The target is TsaE, a tRNA threonylcarbamoyladenosine biosynthesis protein from a Bdellovibrionales bacterium. The site spans short helices and neighboring loops, where aromatic, leucine and proline side chains lie beside acidic ones.

Target sequence: MSGPKIIENLDQYREWVQQVLVPSLSDREVLLLTGPVGVGKTQLVRYLVEALGAHEACSPSFAIHNCYEVIDRRIDHVDLYRLEDEQDLESTGFWDFFLEPRGLIIIEWAERLDSDYLPPGWTLRQVDLAFIDEGQESQRRSVNLLELRPRSN

Starting binder, a 92-residue minibinder: SKQAEREFEAMIQPMNAKTLTALGEIIAAKAAIIQNQIEILMDKKIRSKAEEARVKELKAILRTLPKQWFKTHKRLKEAREEAIAKGEDPNN

The two are predicted to dock like this:
């Protein structure tokens, strides 16, 4: 298991996504994005969609859910920042994401939902992003890719 | 259906953490078995009417399992917190 990667700029970030994150994706994967506001979680999603060659594919449920398709899998991106209760999850069709035989589910603000609540049969990994330099304007980030739960079936 | 969901919630409400953990394992095993059965049937070039009906039935069951997993584990967390608050073993 590799330690955190230091990202010096956006080109290195895109390169890390292309060379490390994408090749390591399982057939059924949930990525839990963590880190402070402005650290680059949404930018990660953009680079990931780009690297997979995915296209926007569904009518988004406003700011909570975006979906994309690539040849062999669906990608669902959900931002749980405004999650108030379980009814909000059901209205997005959140639980239906887990029915796909192949898929990538990307969850921002995943701490709003206990990861133990997520269905089995999916690999759960956390992408933890942090600022490195304090008190100075900096593009430097650390990115740490952690496995939380291997696919159980 | 809303009635089936209410019945499931009522069933798990009195369970302790040990029973809820076991239920979660059963739900996971059931999901895996159903997914495998669907894959076997869907790999066939030609399916009979009975096999098509079976796939439809299996998919309907499968759609219920993510919420059952969620509710079971949410209840499990609550049961553990209740046990801790009473000074009891949170895993039983």
């Amino acid at each position: 298991m590799s330690g955190p990667k230091i990202i010096e700029n956006l080109d290195q970030y895109r390169e890390w996504v292309q060379q490390v994150l994408v090749p390591s994706l399982s057939d059924r994967e949930v990525l839990l994005l963590t880190g402070p506001v402005g650290v680059g979680k949404t930018q990660l999603v953009r680079y990931l969609v780009e690297a997979l060659g995915a296209h926007e594919a569904c009518s988004p449920s406003f700011a909570i859910h975006n979906c994309y398709e690539v040849i062999d899998r669906r990608i669902d991106h959900v931002d749980l920042y405004r999650l108030e209760d379980e009814q909000d999850l059901e209205s997005t069709g959140f639980w239906d994401f887990f029915l796909e035989p192949r898929g990538l589910i990307i969850i921002e603000w995943a701490e709003r939902l206990d990861s133990d609540y997520l269905p089995p049969g999916w690999t759960l990994r956390q992408v933890d992003l942090a600022f490195i330099d304090e008190g100075q304007e900096s593009q430097r980030r650390s990115v740490n890719l952690l496995e939380l739960r291997p696919r159980s079936n | 259906s809303k009635q089936a969901e209410r019945e499931f919630e009522a069933m798990i409400q009195p369970m302790n953490a040990k029973t809820l953990t076991a239920l979660g394992e059963i739900i996971a095993a059931k999901a895996a078995i159903i997914q495998n059965q669907i894959e076997i049937l869907m790999d066939k070039k030609i399916r009979s009417k009975a096999e098509e009906a079976r796939v439809k039935e299996l998919k309907a069951i499968l759609r219920t399992l993510p919420k059952q997993w969620f509710k079971t584990h949410k209840r499990l967390k609550e049961a553990r917190e209740e046990a801790i608050a009473k000074g009891e073993d949170p895993n039983n």

Everything said here about binding, structures and outcomes alike, comes from computation rather than measurement. Each mutation is made in the binder and judged against the running best, initially the starting design.

Does G24A, at a helix 2 glycine with no stable target contact, improve recognition of the target? No; predicted recognition is essentially unaffected. Ala24 makes no lasting contact either, which probably explains why its methyl group matters little. Gly24 stays.

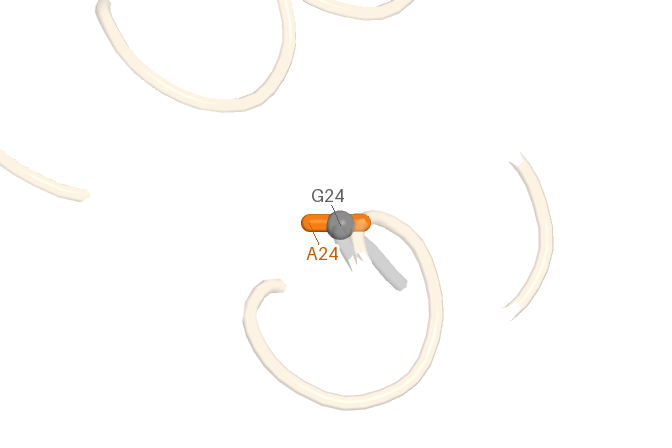
G24A, with the old residue in gray and the new in orange; target residues, blue in close-ups, are too distant to appear. The close-ups each come from a single predicted structure, whose polar contacts are dashed; the discussion ignores those that don't recur across predictions.

What is the expected outcome of R63L, which replaces a helix 3 arginine resting against target Leu99? Binding is likely impaired relative to the running best. Leu63 still meets Leu99, so that contact does not explain the decline. Losing a positive charge near target Asp96 may contribute. Arg63 is kept.

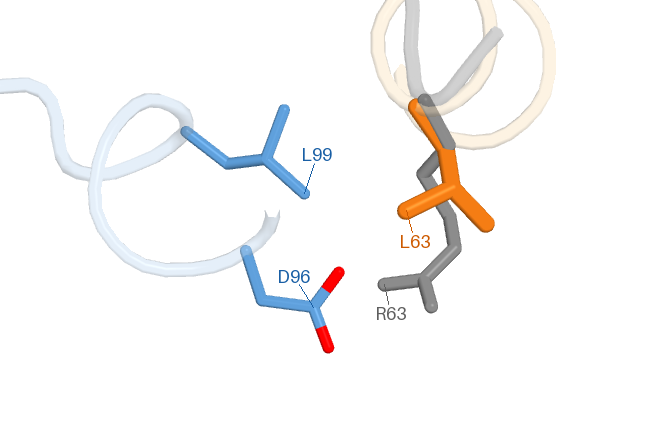
R63L beside target Asp96 and Leu99.

Does A32V, at a helix 2 alanine that grazes target Asn153, weaken binding? No, modelled binding looks unaffected. Val32 has no steady partner, suggesting that the original touch contributes little. Ala32 remains.

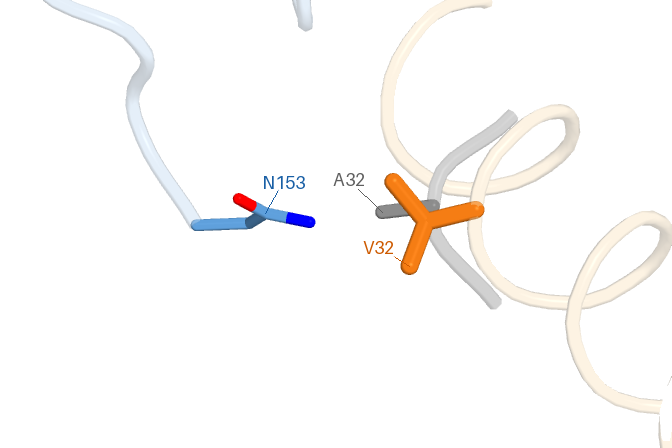
A32V with target Asn153.

Binder Phe70, on helix 3, lies against target Glu86, Trp95 and Tyr117. If F70M were made, would binding suffer? No, it is predicted to hold steady. Met70 reaches the same residues, so a flexible hydrophobic chain can apparently stand in for the ring. Other contacts shift: binder Glu39 gains a salt bridge to target Arg28 but approaches the like-charged Asp27, and binder Ile38 meets target Pro101, while binder Pro66, Lys67 and Trp69 each lose some packing. Phe70 stays.

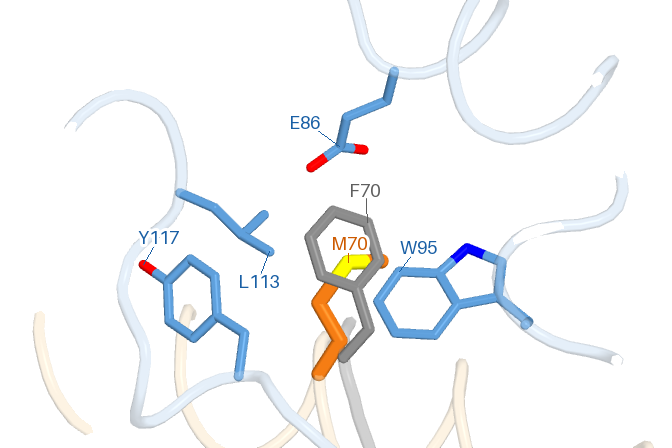
F70M among target Glu86, Trp95, Leu113 and Tyr117.

Binder Lys74, on helix 3, touches target Tyr117 and Glu86, forming a salt bridge with the latter. If we introduced K74A, should we expect improvement? No, expect a large decline. Ala74 still touches Tyr117 but cannot pair with Glu86. Binder Trp69 also loses its packing against Tyr117 and its hydrogen bond to the target Asp116 backbone, and binder Phe70 parts from Glu86. The salt bridge may therefore help seat this whole stretch of helix. Lys74 is retained.

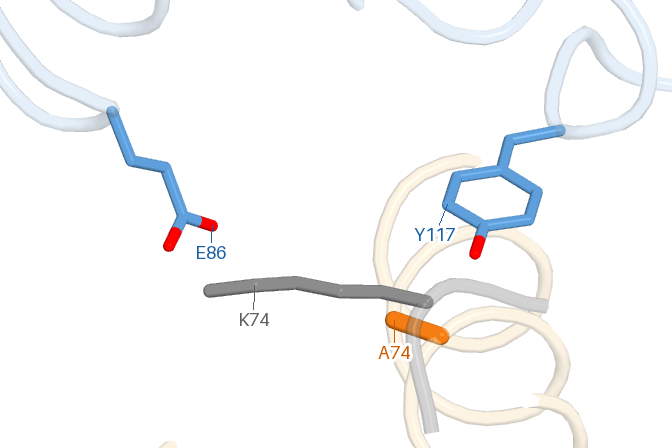
K74A with target Glu86 and Tyr117.

Does Q35S, shortening a helix 2 glutamine that hydrogen-bonds to target Asn153, improve recognition? No; computed recognition is about the same. Ser35 has no persistent target contact, so the hydrogen bond seems dispensable, perhaps because water can replace it. Gln35 stays.

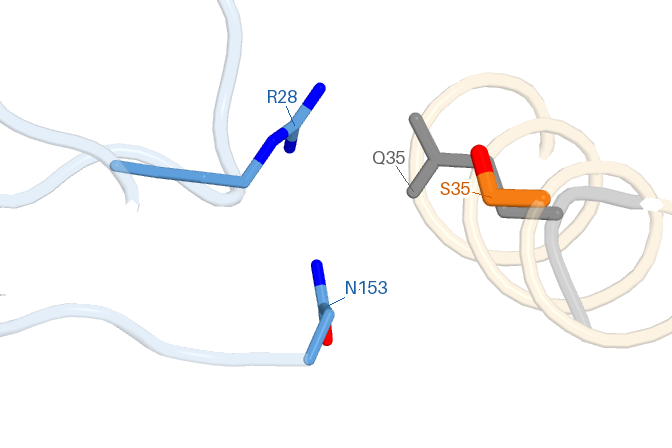
Q35S near target Arg28 and Asn153.

What should we expect from P66K, at a helix 3 proline nestled against target Trp95, Leu99 and Pro119? Binding is predicted to be severely impaired. The mutant cannot be placed reliably on the target, so its contacts are unknown. A long, charged side chain plausibly fits poorly where a compact, nonpolar ring meets a hydrophobic patch. Pro66 is kept.

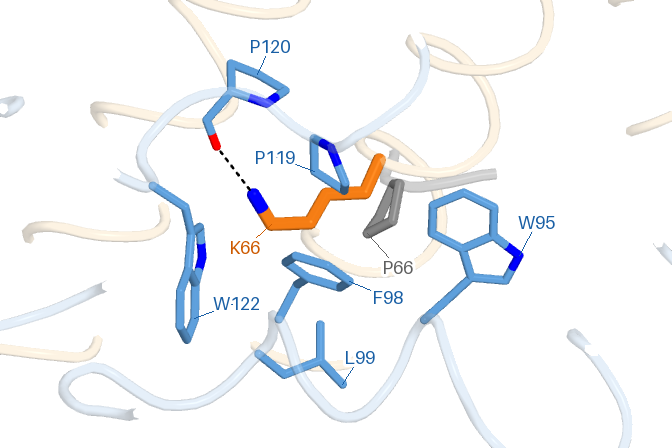
P66K with target Trp95, Phe98, Leu99, Pro119, Pro120 and Trp122.

Does K74Y, replacing the helix 3 lysine that pairs with target Glu86 and leans on Tyr117, weaken binding? Yes, predicted binding falls sharply. No trustworthy arrangement of the complex emerges. Tyrosine offers bulk and a hydroxyl, but these apparently cannot substitute for a positive charge. Lys74 stays.

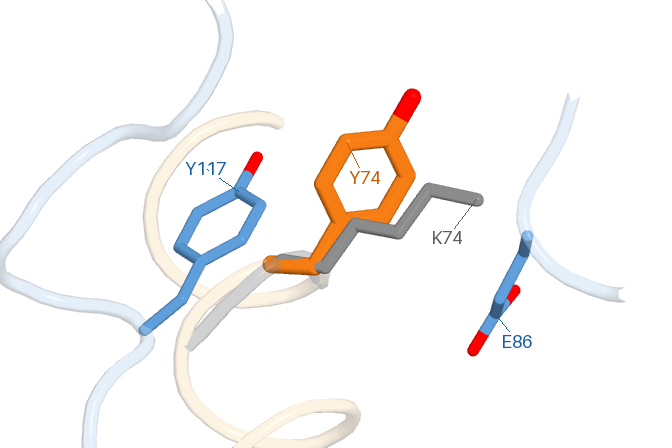
K74Y with target Glu86 and Tyr117.

If L62F were made, enlarging a helix 3 leucine that only brushes target Leu99, would binding suffer? No, it is expected to hold steady. Phe62 settles against Leu99, while binder Gln35 gains contact with target Arg28 and binder Pro66 with target Phe98. The added packing brings no clear benefit, so Leu62 remains.

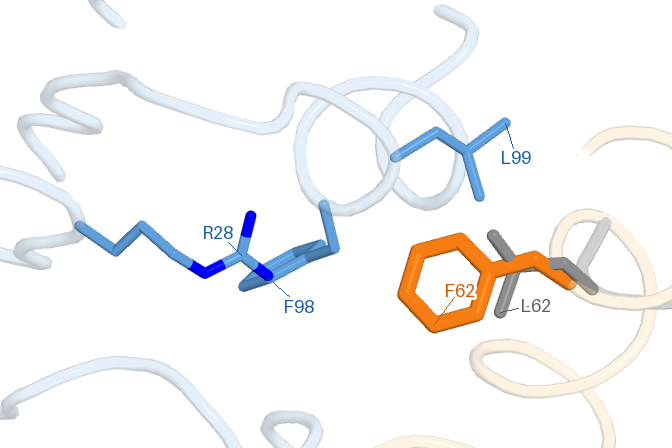
L62F near target Arg28, Phe98 and Leu99.

If we introduced K74G, removing the helix 3 side chain that meets target Glu86 and Tyr117, should the binder improve? No, expect a steep decline. The mutant's placement is uncertain. Glycine may loosen the helix, but alanine favors helices and also fares badly, so the lost salt bridge is the simplest explanation for all three replacements. Lys74 is kept.

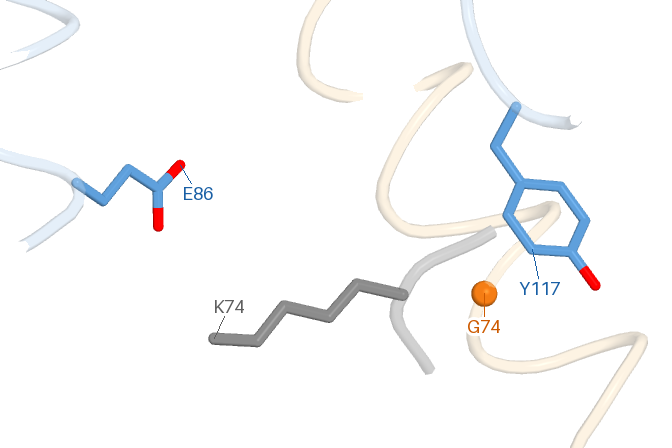
K74G with target Glu86 and Tyr117.

Does K77Q, at a helix 3 lysine salt-bridged to target Asp114, improve recognition? No, predicted recognition worsens greatly. There is no dependable model of the new contacts. Glutamine is polar but neutral, which suggests that this acidic spot also needs a positive partner. Lys77 stays.

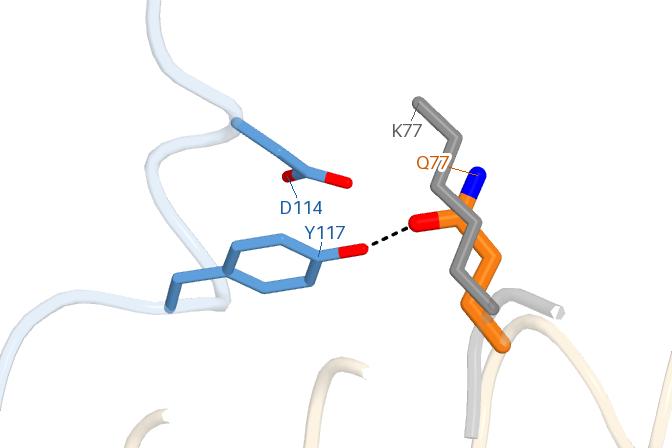
K77Q beside target Asp114 and Tyr117.

What is the expected outcome of H73M, at a helix 3 histidine lying against target Tyr117? Binding is likely improved relative to the running best. Met73 keeps that contact and also reaches target Asp116. A flexible chain may follow this surface better than a rigid ring. The H73M mutant becomes the running best.

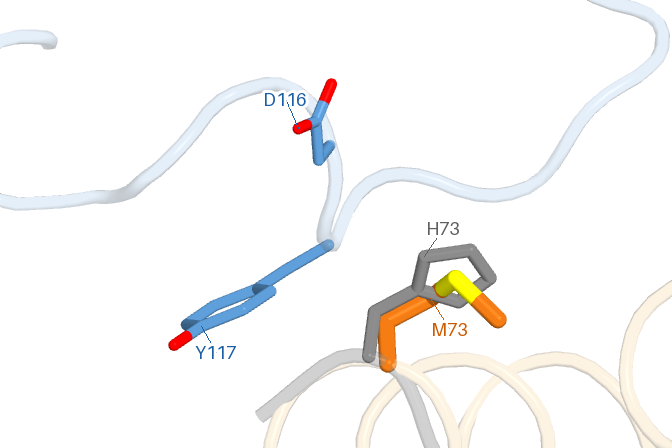
H73M with target Asp116 and Tyr117.

Does A31V, at a helix 2 alanine with no lasting target contact, weaken binding? No, it strengthens predicted binding. Val31 reaches target Pro120, probably filling a small gap with nonpolar surface. Binder Ala32 gains packing and a backbone hydrogen bond with target Asn153, and binder Gln35 meets target Arg28, although binder Pro66 loses touch with target Leu99. A31V joins H73M in the running best.

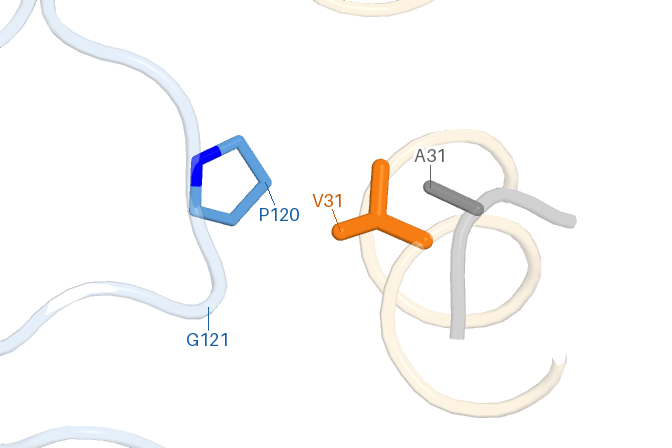
A31V beside target Pro120 and Gly121.

If M73Q were made, replacing the helix 3 methionine that touches target Asp116 and Tyr117, would binding suffer? No, modelled binding would hold steady. Gln73 preserves both contacts. Since glutamine is polar but similar in length, reach and flexibility probably matter more here than hydrophobicity. Met73 is carried forward.

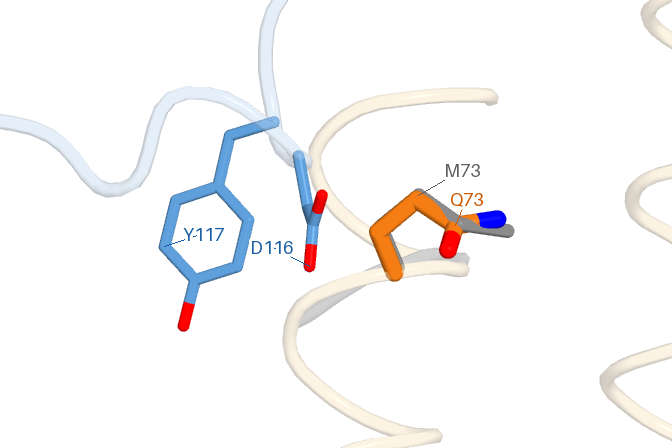
M73Q with target Asp116 and Tyr117.

Binder Ala32, on helix 2, now rests against target Asn153 and makes a backbone hydrogen bond to it. If we introduced A32G, should we expect improvement? No, expect no meaningful change. Gly32 loses the packing but keeps the hydrogen bond, which needs no side chain. With valine also tolerated earlier, the side chain here seems to matter little. Ala32 stays.

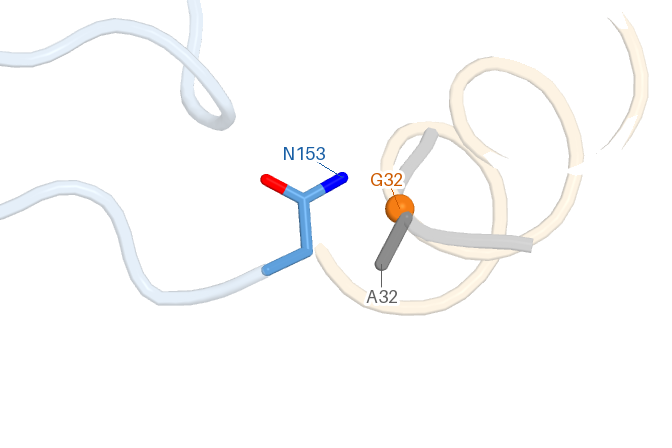
A32G with target Asn153.

Does D43N, neutralizing a helix 2 aspartate salt-bridged to target Arg102, improve recognition? No; predicted recognition is about the same. Asn43 has no stable contact, and binder Glu39 also loses its bridge to Arg102. These pairings may be exposed enough that water screens their attraction. Asp43 remains.

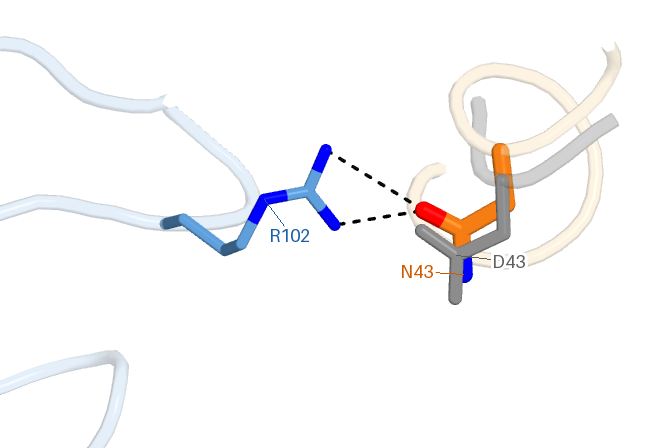
D43N near target Arg102.

The overall best design carries A31V and H73M, and is predicted to be far better than the start, with a confidently modelled interface.

Final sequence: SKQAEREFEAMIQPMNAKTLTALGEIIAAKVAIIQNQIEILMDKKIRSKAEEARVKELKAILRTLPKQWFKTMKRLKEAREEAIAKGEDPNN

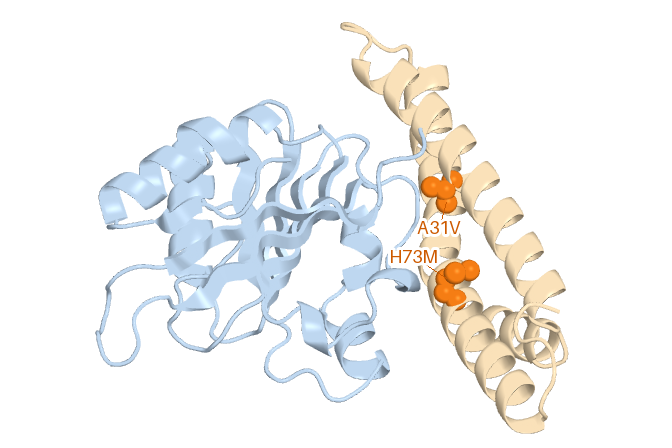
The final complex, with the target in pale blue, the binder in pale orange and the A31V and H73M side chains as orange spheres.

The predictions favor a binder whose helix 3 matches both the charged and the nonpolar parts of this site. They call for positive side chains at binder Lys74 and Lys77, opposite target Glu86 and Asp114, and compact, nonpolar Pro66 against target Trp95 and Pro119. Binder Arg63, which pairs with target Asp96 in the final model, is preferred over leucine. Binder Trp69 lies across target Tyr117, Pro119 and Pro120 and hydrogen-bonds to the nearby backbone, though no mutation tests its importance.

Around these residues, the models favor a flexible methionine or glutamine at binder position 73, reaching target Asp116 and Tyr117, and valine at binder position 31, against target Pro120. Binder position 70 accepts either phenylalanine or methionine. The mutations tried at binder positions 24, 32, 35, 43 and 62 change little, even when a hydrogen bond or salt bridge disappears. To preserve predicted binding, avoid neutral replacements for the binder's Lys74 and Lys77, leucine at position 63, and a long, charged side chain at position 66.